# Minibinder mutations against a Flavobacterium LEA-2 protein

The target was the late embryogenesis abundant protein LEA-2 subgroup domain-containing protein from Flavobacterium.

Target sequence: MKTKHIIITGIIVGVAGLAYAGYRRIQKLKAVFSAMNVYPSGLRNVKIGLSHFTFNLDLTIENPTKEDFSIYAGSFASVKRAIAYRNGHFLGMATLAINMVHIPALNTLELKNIPFEVSPENVLKNVITIEGFSLEQLTFVVVVEILGKEYYIES

Starting binder sequence: EVSRELSEPRYRILRREEGADIIDVIVRYGDGRYRFRITPLRTDSDGEPIYRLVVRRLPPSALQ

The two are predicted to dock like this:
């Protein structure tokens, strides 16, 4: 057994070990985010215009896990957007750019005054179909990006 | 279809009333009228108001 074979084998094992660790980290993050819940906790500042409706919404994220989650300044992570749905149909979206957030273990985080933009056609189409709607009938997806990969916190 | 984005708006605001605590807007969309009402729901821990939004289709009415 030559020194080159030992070195080459060590490099191969090291690369496989790093790939496995990366896979396990991604699976852990997916499990943490999939266990979280999100729901609307307030409506503010509604503007009804000719081309779009906007309203500021408070969203509360619940973390029932024993794992903290944080995004720090200078990390390659951010909360990118929040998306509102009604019965599985897209209603509106808010572009975020939150690069500092802490979602404590066994606790909640409130995102206040999120400016959602909704097309008037999508709102009116939902009214025609269901005779109206209320805030509690909406579901949400909060999108978190970490190192170019997206993770989802869903209602 | 580009025309849907370059055409005249498919809806028009018919009435807008804003009081101290209520916003009430009636919109015409197609052949229907729709009412958006924003009313107070509660006050948060910082003393800021939280609102309710209700959207309803209005019944047909006499010629306006």
């Amino acid at each position: 057994m030559k020194t080159k074979h030992i070195i080459i084998t060590g490099i191969i094992v090291g690369v496989a070990g790093l790939a496995y660790a990366g896979y396990r980290r991604i699976q852990k993050l997916k499990a943490v985010f999939s266990a979280m819940n999100v729901y609307p906790s307030g409506l503010r500042n509604v503007k009804i215009g000719l081309s779009h409706f906007t309203f500021n919404l408070d969203l509360t994220i619940e973390n029932p896990t024993k794992e903290d989650f944080s995004i720090y300044a200078g990390s390659f992570a951010s909360v990118k957007r929040a998306i509102a749905y009604r019965n599985g149909h897209f209603l509106g979206m808010a572009t975020l750019a939150i690069n500092m957030v802490h979602i404590p273990a066994l606790n909640t985080l409130e995102l206040k005054n999120i400016p959602f933009e909704v097309s008037p056609e999508n709102v009116l189409k939902n009214v025609i179909t269901i005779e109206g709607f209320s805030l509690e009938q909406l579901t949400f997806v909060v999108v978190v990006e970490i190192l170019g990969k997206e993770y989802y916190i869903e209602s | 279809e580009v025309s849907r984005e370059l055409s005249e708006p498919r809806y028009r605001i018919l009435r807008r009333e804003e009081g101290a605590d209520i916003i009430d807007v009636i919109v015409r969309y197609g052949d229907g009228r729709y009412r958006f009402r924003i009313t107070p729901l509660r006050t948060d821990s910082d003393g800021e108001p939280i609102y309710r939004l209700v959207v309803r289709r209005l019944p047909p009415s006499a010629l306006q």

All structures and binding outcomes described here were predicted by computation, and none was measured.

## Design 1: D44E

D44E lengthened an acidic side chain in the binder's third strand. Asp44 had no assignable contacts because the starting design, the first incumbent, could not be placed reliably on the target. The mutant matched it in silico and was not kept. Its placement was equally uncertain.

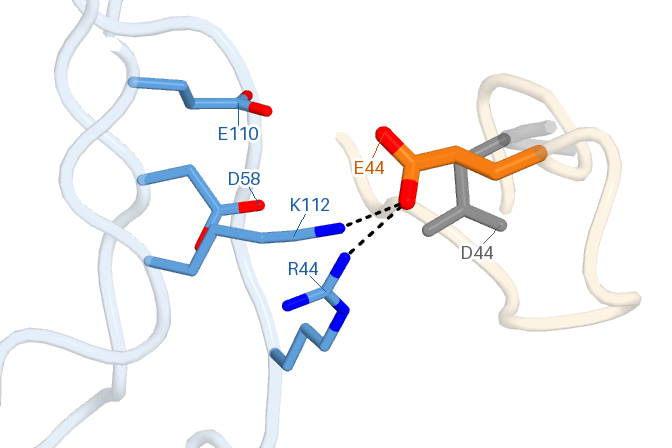
D44E with target Arg44, Asp58, Glu110 and Lys112; in close-ups, the old side chain is gray, the new one orange and target residues blue. Here and below, any dashes link polar atoms that lie close in one sampled model; the description keeps to bonds found in a majority of the models.

## Design 2: Y29N and F36L

These mutations removed aromatic rings from the binder's second and third strands, at positions with no established contacts. Predicted performance was unchanged, and the incumbent stayed. The binding mode remained undefined, so neither ring's role could be judged.

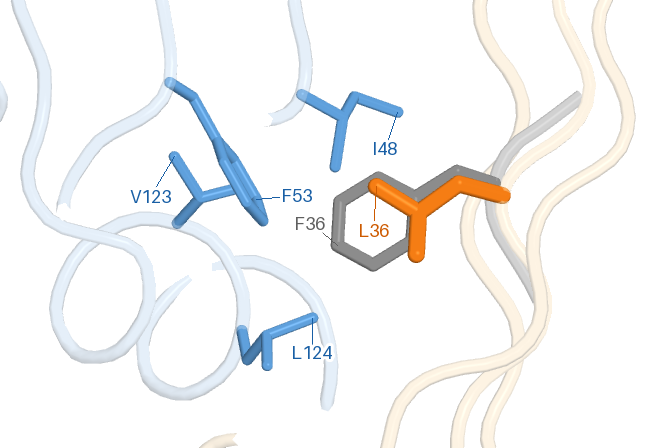
F36L with target Ile48, Phe53, Val123 and Leu124.

## Design 3: R16L and R57M

Hydrophobic residues replaced arginines in the binder's first and fourth strands, neither with a known partner. The pair underperformed in silico and was discarded. No dependable complex emerged to explain the decline or assign it to either mutation.

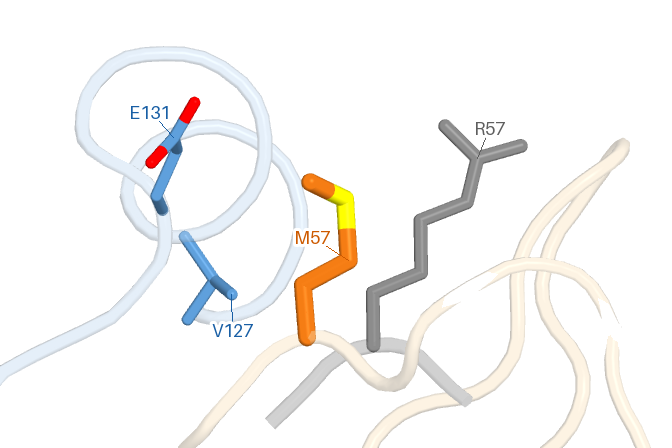
R57M with target Val127 and Glu131.

## Design 4: R42Y

R42Y exchanged a third-strand arginine, whose contacts were undetermined, for an aromatic residue. In silico, the design drew level with the incumbent and was not adopted. Binder Tyr42 hydrogen-bonded to the backbone of target Ser41, but this brought no evident advantage.

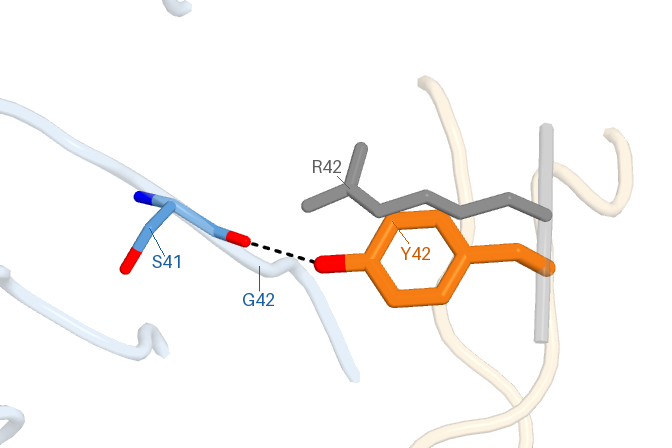
R42Y with target Ser41 and Gly42.

## Design 5: I50D

I50D put a negative charge in place of a fourth-strand isoleucine with no defined partners. This design underperformed the incumbent in silico and was dropped. It too lacked a reliable placement, so contacts offered no explanation, although aspartate is generally poorly suited to strands.

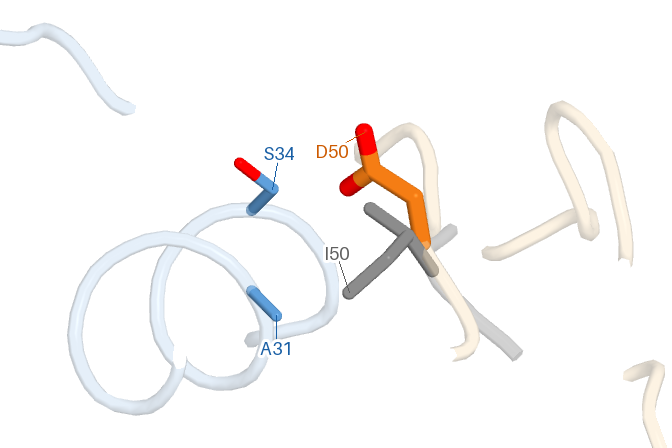
I50D with target Ala31 and Ser34, the old binder superimposed on the new pose.

## Design 6: F36W

F36W enlarged the aromatic side chain at binder position 36, whose contacts were still unresolved. The mutant outperformed the starting design in silico by a large margin and became the incumbent.

A defined interface now appeared. Binder Trp36 nestled against target Ile48 in a loop, Phe53 in a strand, and Pro120, Val123 and Leu124 in a helix. The broad indole ring probably bridged this hydrophobic patch in a way that phenylalanine, or the leucine of design 2, could not.

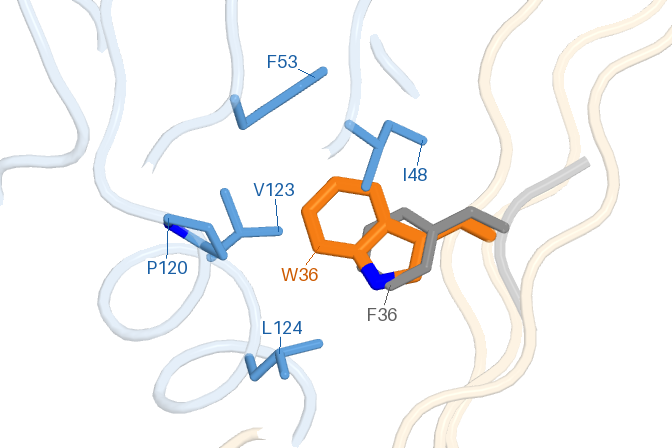
F36W with target Ile48, Phe53, Pro120, Val123 and Leu124.

## Design 7: I50L

I50L shifted the branch point of binder Ile50, which lay against Gly42 and Arg44 in a target strand. The design outperformed the incumbent in silico and replaced it. Leucine kept the same partners, so the contacts alone did not explain the gain. Its shape may have fitted better over the glycine and the aliphatic stem of the arginine.

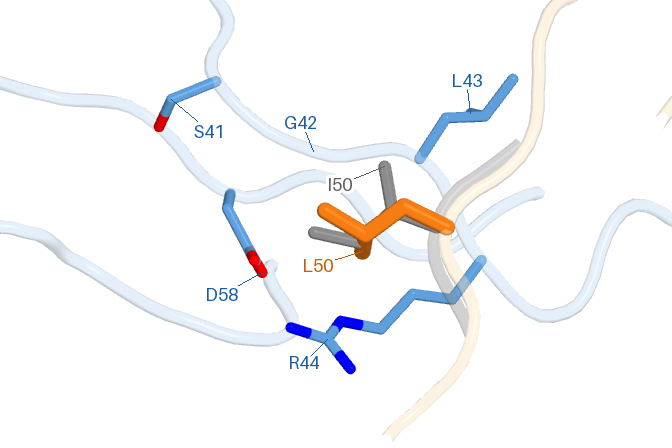
I50L with target Ser41, Gly42, Leu43, Arg44 and Asp58.

## Design 8: Y34L and P49F

Y34L shrank a third-strand binder residue that rested on target Leu124 and Val127, while P49F replaced a fourth-strand proline that grazed target Arg44. Together they underperformed heavily in silico and were rejected. The complex could no longer be modelled reliably. Reduced coverage of the hydrophobic patch or loss of the proline's backbone constraint could have been responsible.

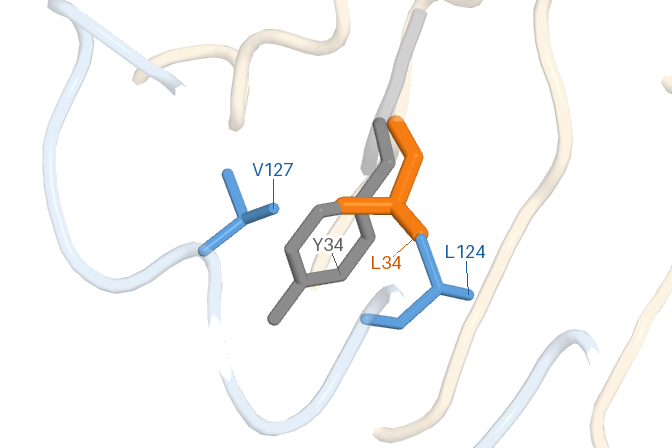
Y34L with target Leu124 and Val127, the variant overlaid on the earlier design's pose.

## Design 9: I38K and L53N

Both mutations made hydrophobic binder residues polar: Ile38 had contacted target Val46 and Ile48, and Leu53 had contacted target Phe53. In silico, the design greatly underperformed the incumbent, which was retained. No well-defined binding mode survived. Burying a charge or an amide against these nonpolar partners was probably costly, but the two effects were not separated.

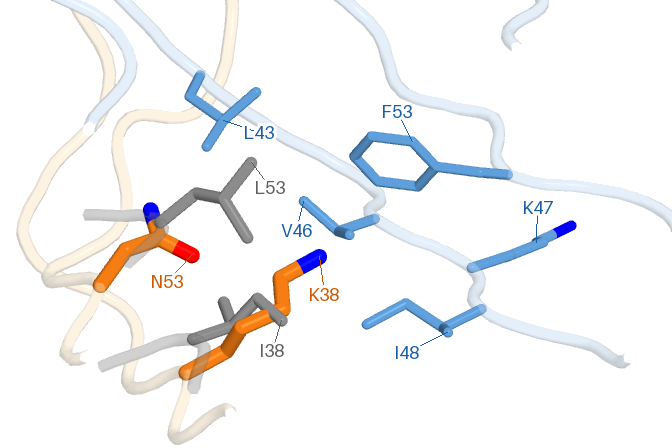
L53N and I38K with target Leu43, Val46, Lys47, Ile48 and Phe53, the variant overlaid on the earlier design's pose.

## Design 10: V54Y

V54Y enlarged a fourth-strand binder valine that only brushed target Phe133 and Ser134. The result was a tie in silico, and the mutation was not carried forward. Tyr54 lay along target Gly132, Phe133 and Ser134 and hydrogen-bonded to the Glu131 backbone, while binder Tyr29 reached target Lys125. Extra contact with this loop apparently added little.

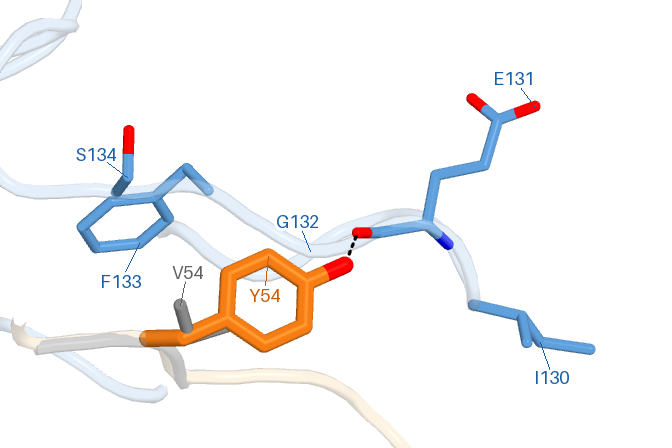
V54Y with target Ile130, Glu131, Gly132, Phe133 and Ser134.

## Design 11: Y11F and R56E

Y11F removed the hydroxyl from binder Tyr11, a first-strand residue that hydrogen-bonded to the backbone of target Gly49 and touched Leu50, Pro120 and Leu124. R56E reversed the charge of a binder residue that skimmed target Val127, Ile130, Glu131 and Gly132. The combination underperformed sharply in silico and was set aside.

Phe11 kept only target Pro120 and Leu124, and Glu56 only grazed Val127. Binder Tyr34 gained target Ile128, but binder Ile38 lost target Ile48 and binder Leu50 lost target Arg44. A weaker hold on the target's Gly49–Leu50 loop, or repulsion from its Glu131, may have contributed.

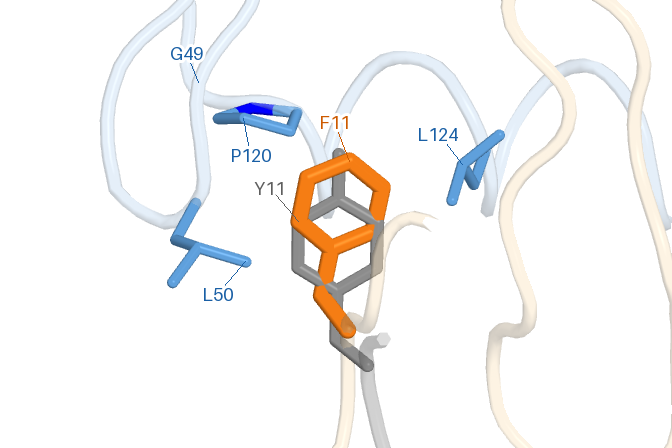
Y11F with target Gly49, Leu50, Pro120 and Leu124.

## Design 12: R10E and I38V

R10E reversed the charge of a binder loop residue in marginal contact with target Glu121. I38V trimmed the binder side chain lying on target Val46 and Ile48. This pair outperformed the incumbent in silico, and both mutations were carried forward.

Glu10 had no persistent partner, and Val38 retained only target Val46. Binder Tyr11 gained target Glu121 but lost its hydrogen bond to Gly49, and binder Tyr29 gained target Lys125. The binder may have settled more favorably against the target helix, although neither mutation could be credited alone.

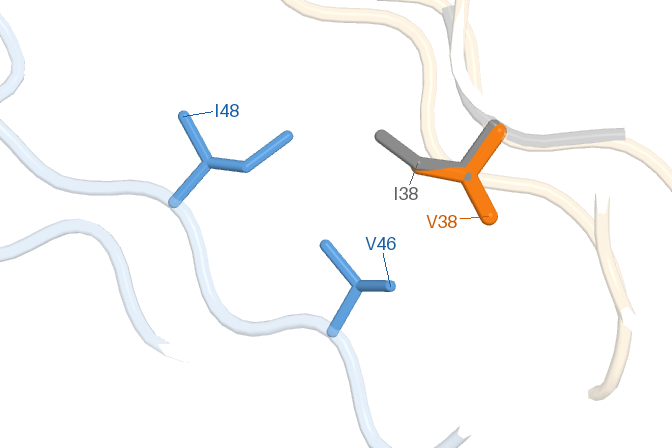
I38V with target Val46 and Ile48.

## Design 13: Y11F and I23D

Y11F again altered binder Tyr11, now touching target Leu50, Glu121 and Leu124. I23D placed a charge at a second-strand position that contacted target Val46. A large underperformance followed in silico, and the incumbent stood.

Phe11 contacted target Pro120 and Leu124, while Asp23 found no stable partner. Binder Val25 gained target Ile48, but binder Ile13 lost target Leu50. Both Y11F designs thus gave up contact with target Leu50, a possible shared cause, though an aspartate beside target Val46 could also explain this result.

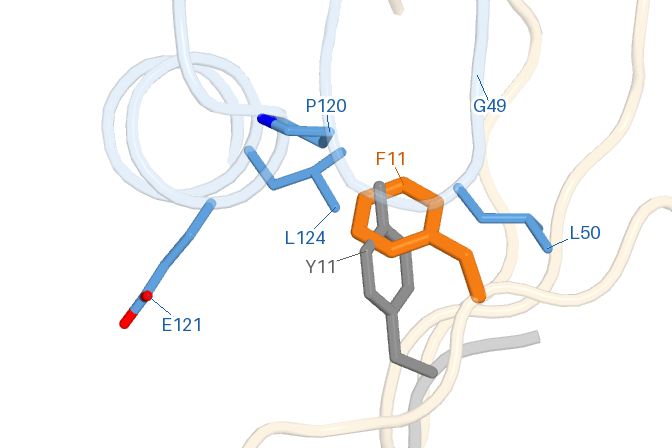
Y11F with target Gly49, Leu50, Pro120, Glu121 and Leu124.

## Design 14: E48L and L53P

E48L replaced a fourth-strand binder glutamate that lightly touched target Arg44. L53P replaced the binder leucine that rested on target Phe53 and shared a backbone hydrogen bond with target Leu135. The design fell far behind in silico and was not retained. Its placement became unreliable. Proline lacks a backbone NH and probably disrupted the strand, although loss of the glutamate may also have mattered.

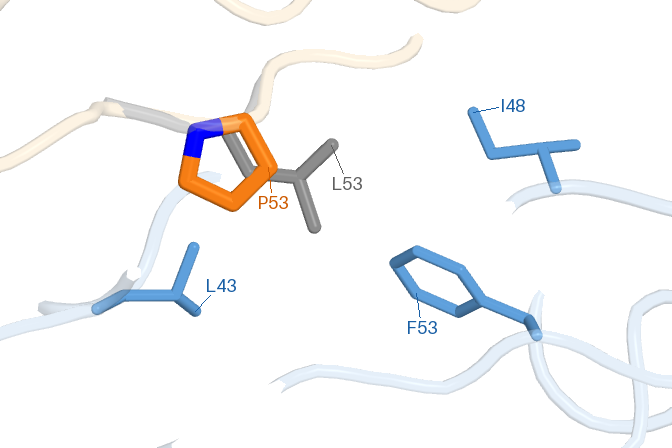
L53P with target Leu43, Ile48 and Phe53.

## Design 15: R56Y

R56Y substituted an aromatic residue for the binder arginine loosely touching target Val127, Ile130, Glu131 and Gly132. It neither outperformed nor underperformed in silico, leaving the incumbent in place. Tyr56 only brushed target Val127 and Gly132, and binder Tyr34 gained target Ile128. A positive charge therefore seemed dispensable at this peripheral position.

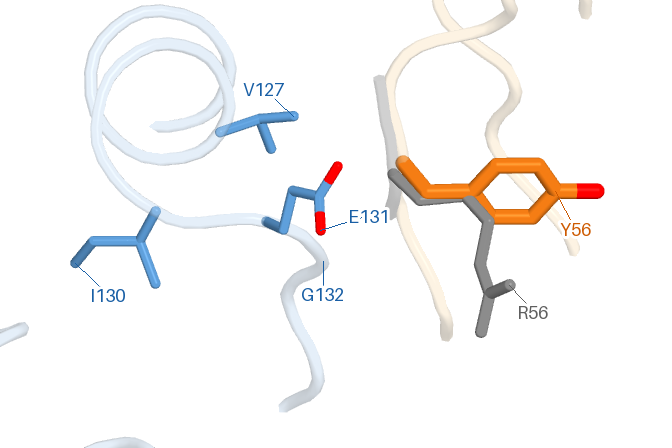
R56Y with target Val127, Ile130, Glu131 and Gly132.

## Design 16: Y34E

Y34E replaced the binder ring covering target Leu124 and Val127 with a carboxylate. In silico, the mutant underperformed by a wide margin and was discarded.

Glu34 retained only target Val127. Binder Tyr11 and Tyr29 lost target Glu121 and Lys125, respectively. Tyr11 gained hydrogen bonds to the backbone of target Gly49 and Leu50, and binder Val25 reached target Ile48, but these did not compensate. Together with design 8, this suggested that the patch preferred a large aromatic residue here.

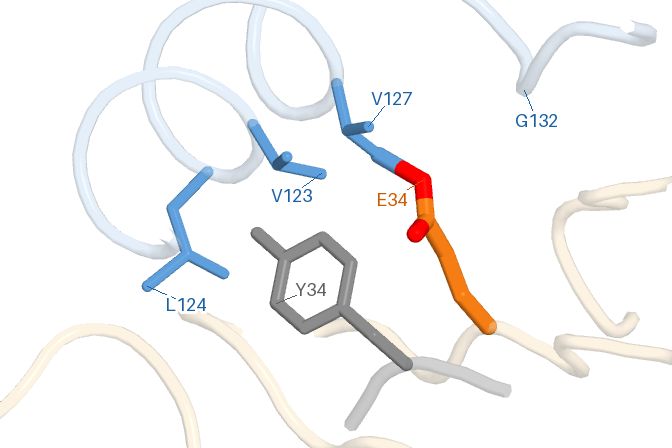
Y34E with target Val123, Leu124, Val127 and Gly132.

## Final design and target preferences

Design 12, carrying R10E, F36W, I38V and I50L, was the best overall. It far outperformed the starting design in silico and had a confidently predicted interface.

Final binder sequence: EVSRELSEPEYRILRREEGADIIDVIVRYGDGRYRWRVTPLRTDSDGEPLYRLVVRRLPPSALQ

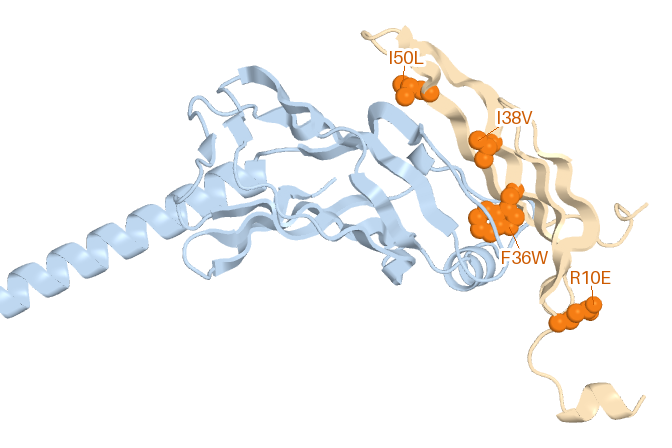
The final complex, with the target pale blue, the binder pale orange and side chains that differ from the start as orange spheres.

The predictions favored an aromatic core, with binder Trp36 spanning target Ile48, Phe53, Pro120, Val123 and Leu124, and binder Tyr34 covering Leu124 and Val127. Binder Tyr11 and Tyr29 also lined the target helix. Around this core, the favored design was aliphatic: binder Ile23 and Val38 on target Val46, Ile13 on target Leu50, Leu50 on target Gly42 and Arg44, Leu53 on target Phe53, and Val55 on target Val123, Val127 and Phe133.

Polar contacts completed the model, though their contributions were not isolated. The backbones of binder Tyr51, Leu53 and Val55 hydrogen-bonded to those of target Leu43, Leu135 and Phe133, respectively. Binder Arg16 and Arg42 bonded to the backbone of target Ile48 and Ser41. Binder Asp44 formed salt bridges with target Arg44 and Lys112 despite the nearby target Asp58, and binder Asp46 also paired with Lys112.

The predictions disfavored acidic residues at binder positions 34 and 50. On the weaker evidence of paired mutations, they also argued against polar residues at 23, 38 and 53, proline at 53, and phenylalanine at 11. Introducing tyrosine at 42, 54 or 56 brought no predicted benefit.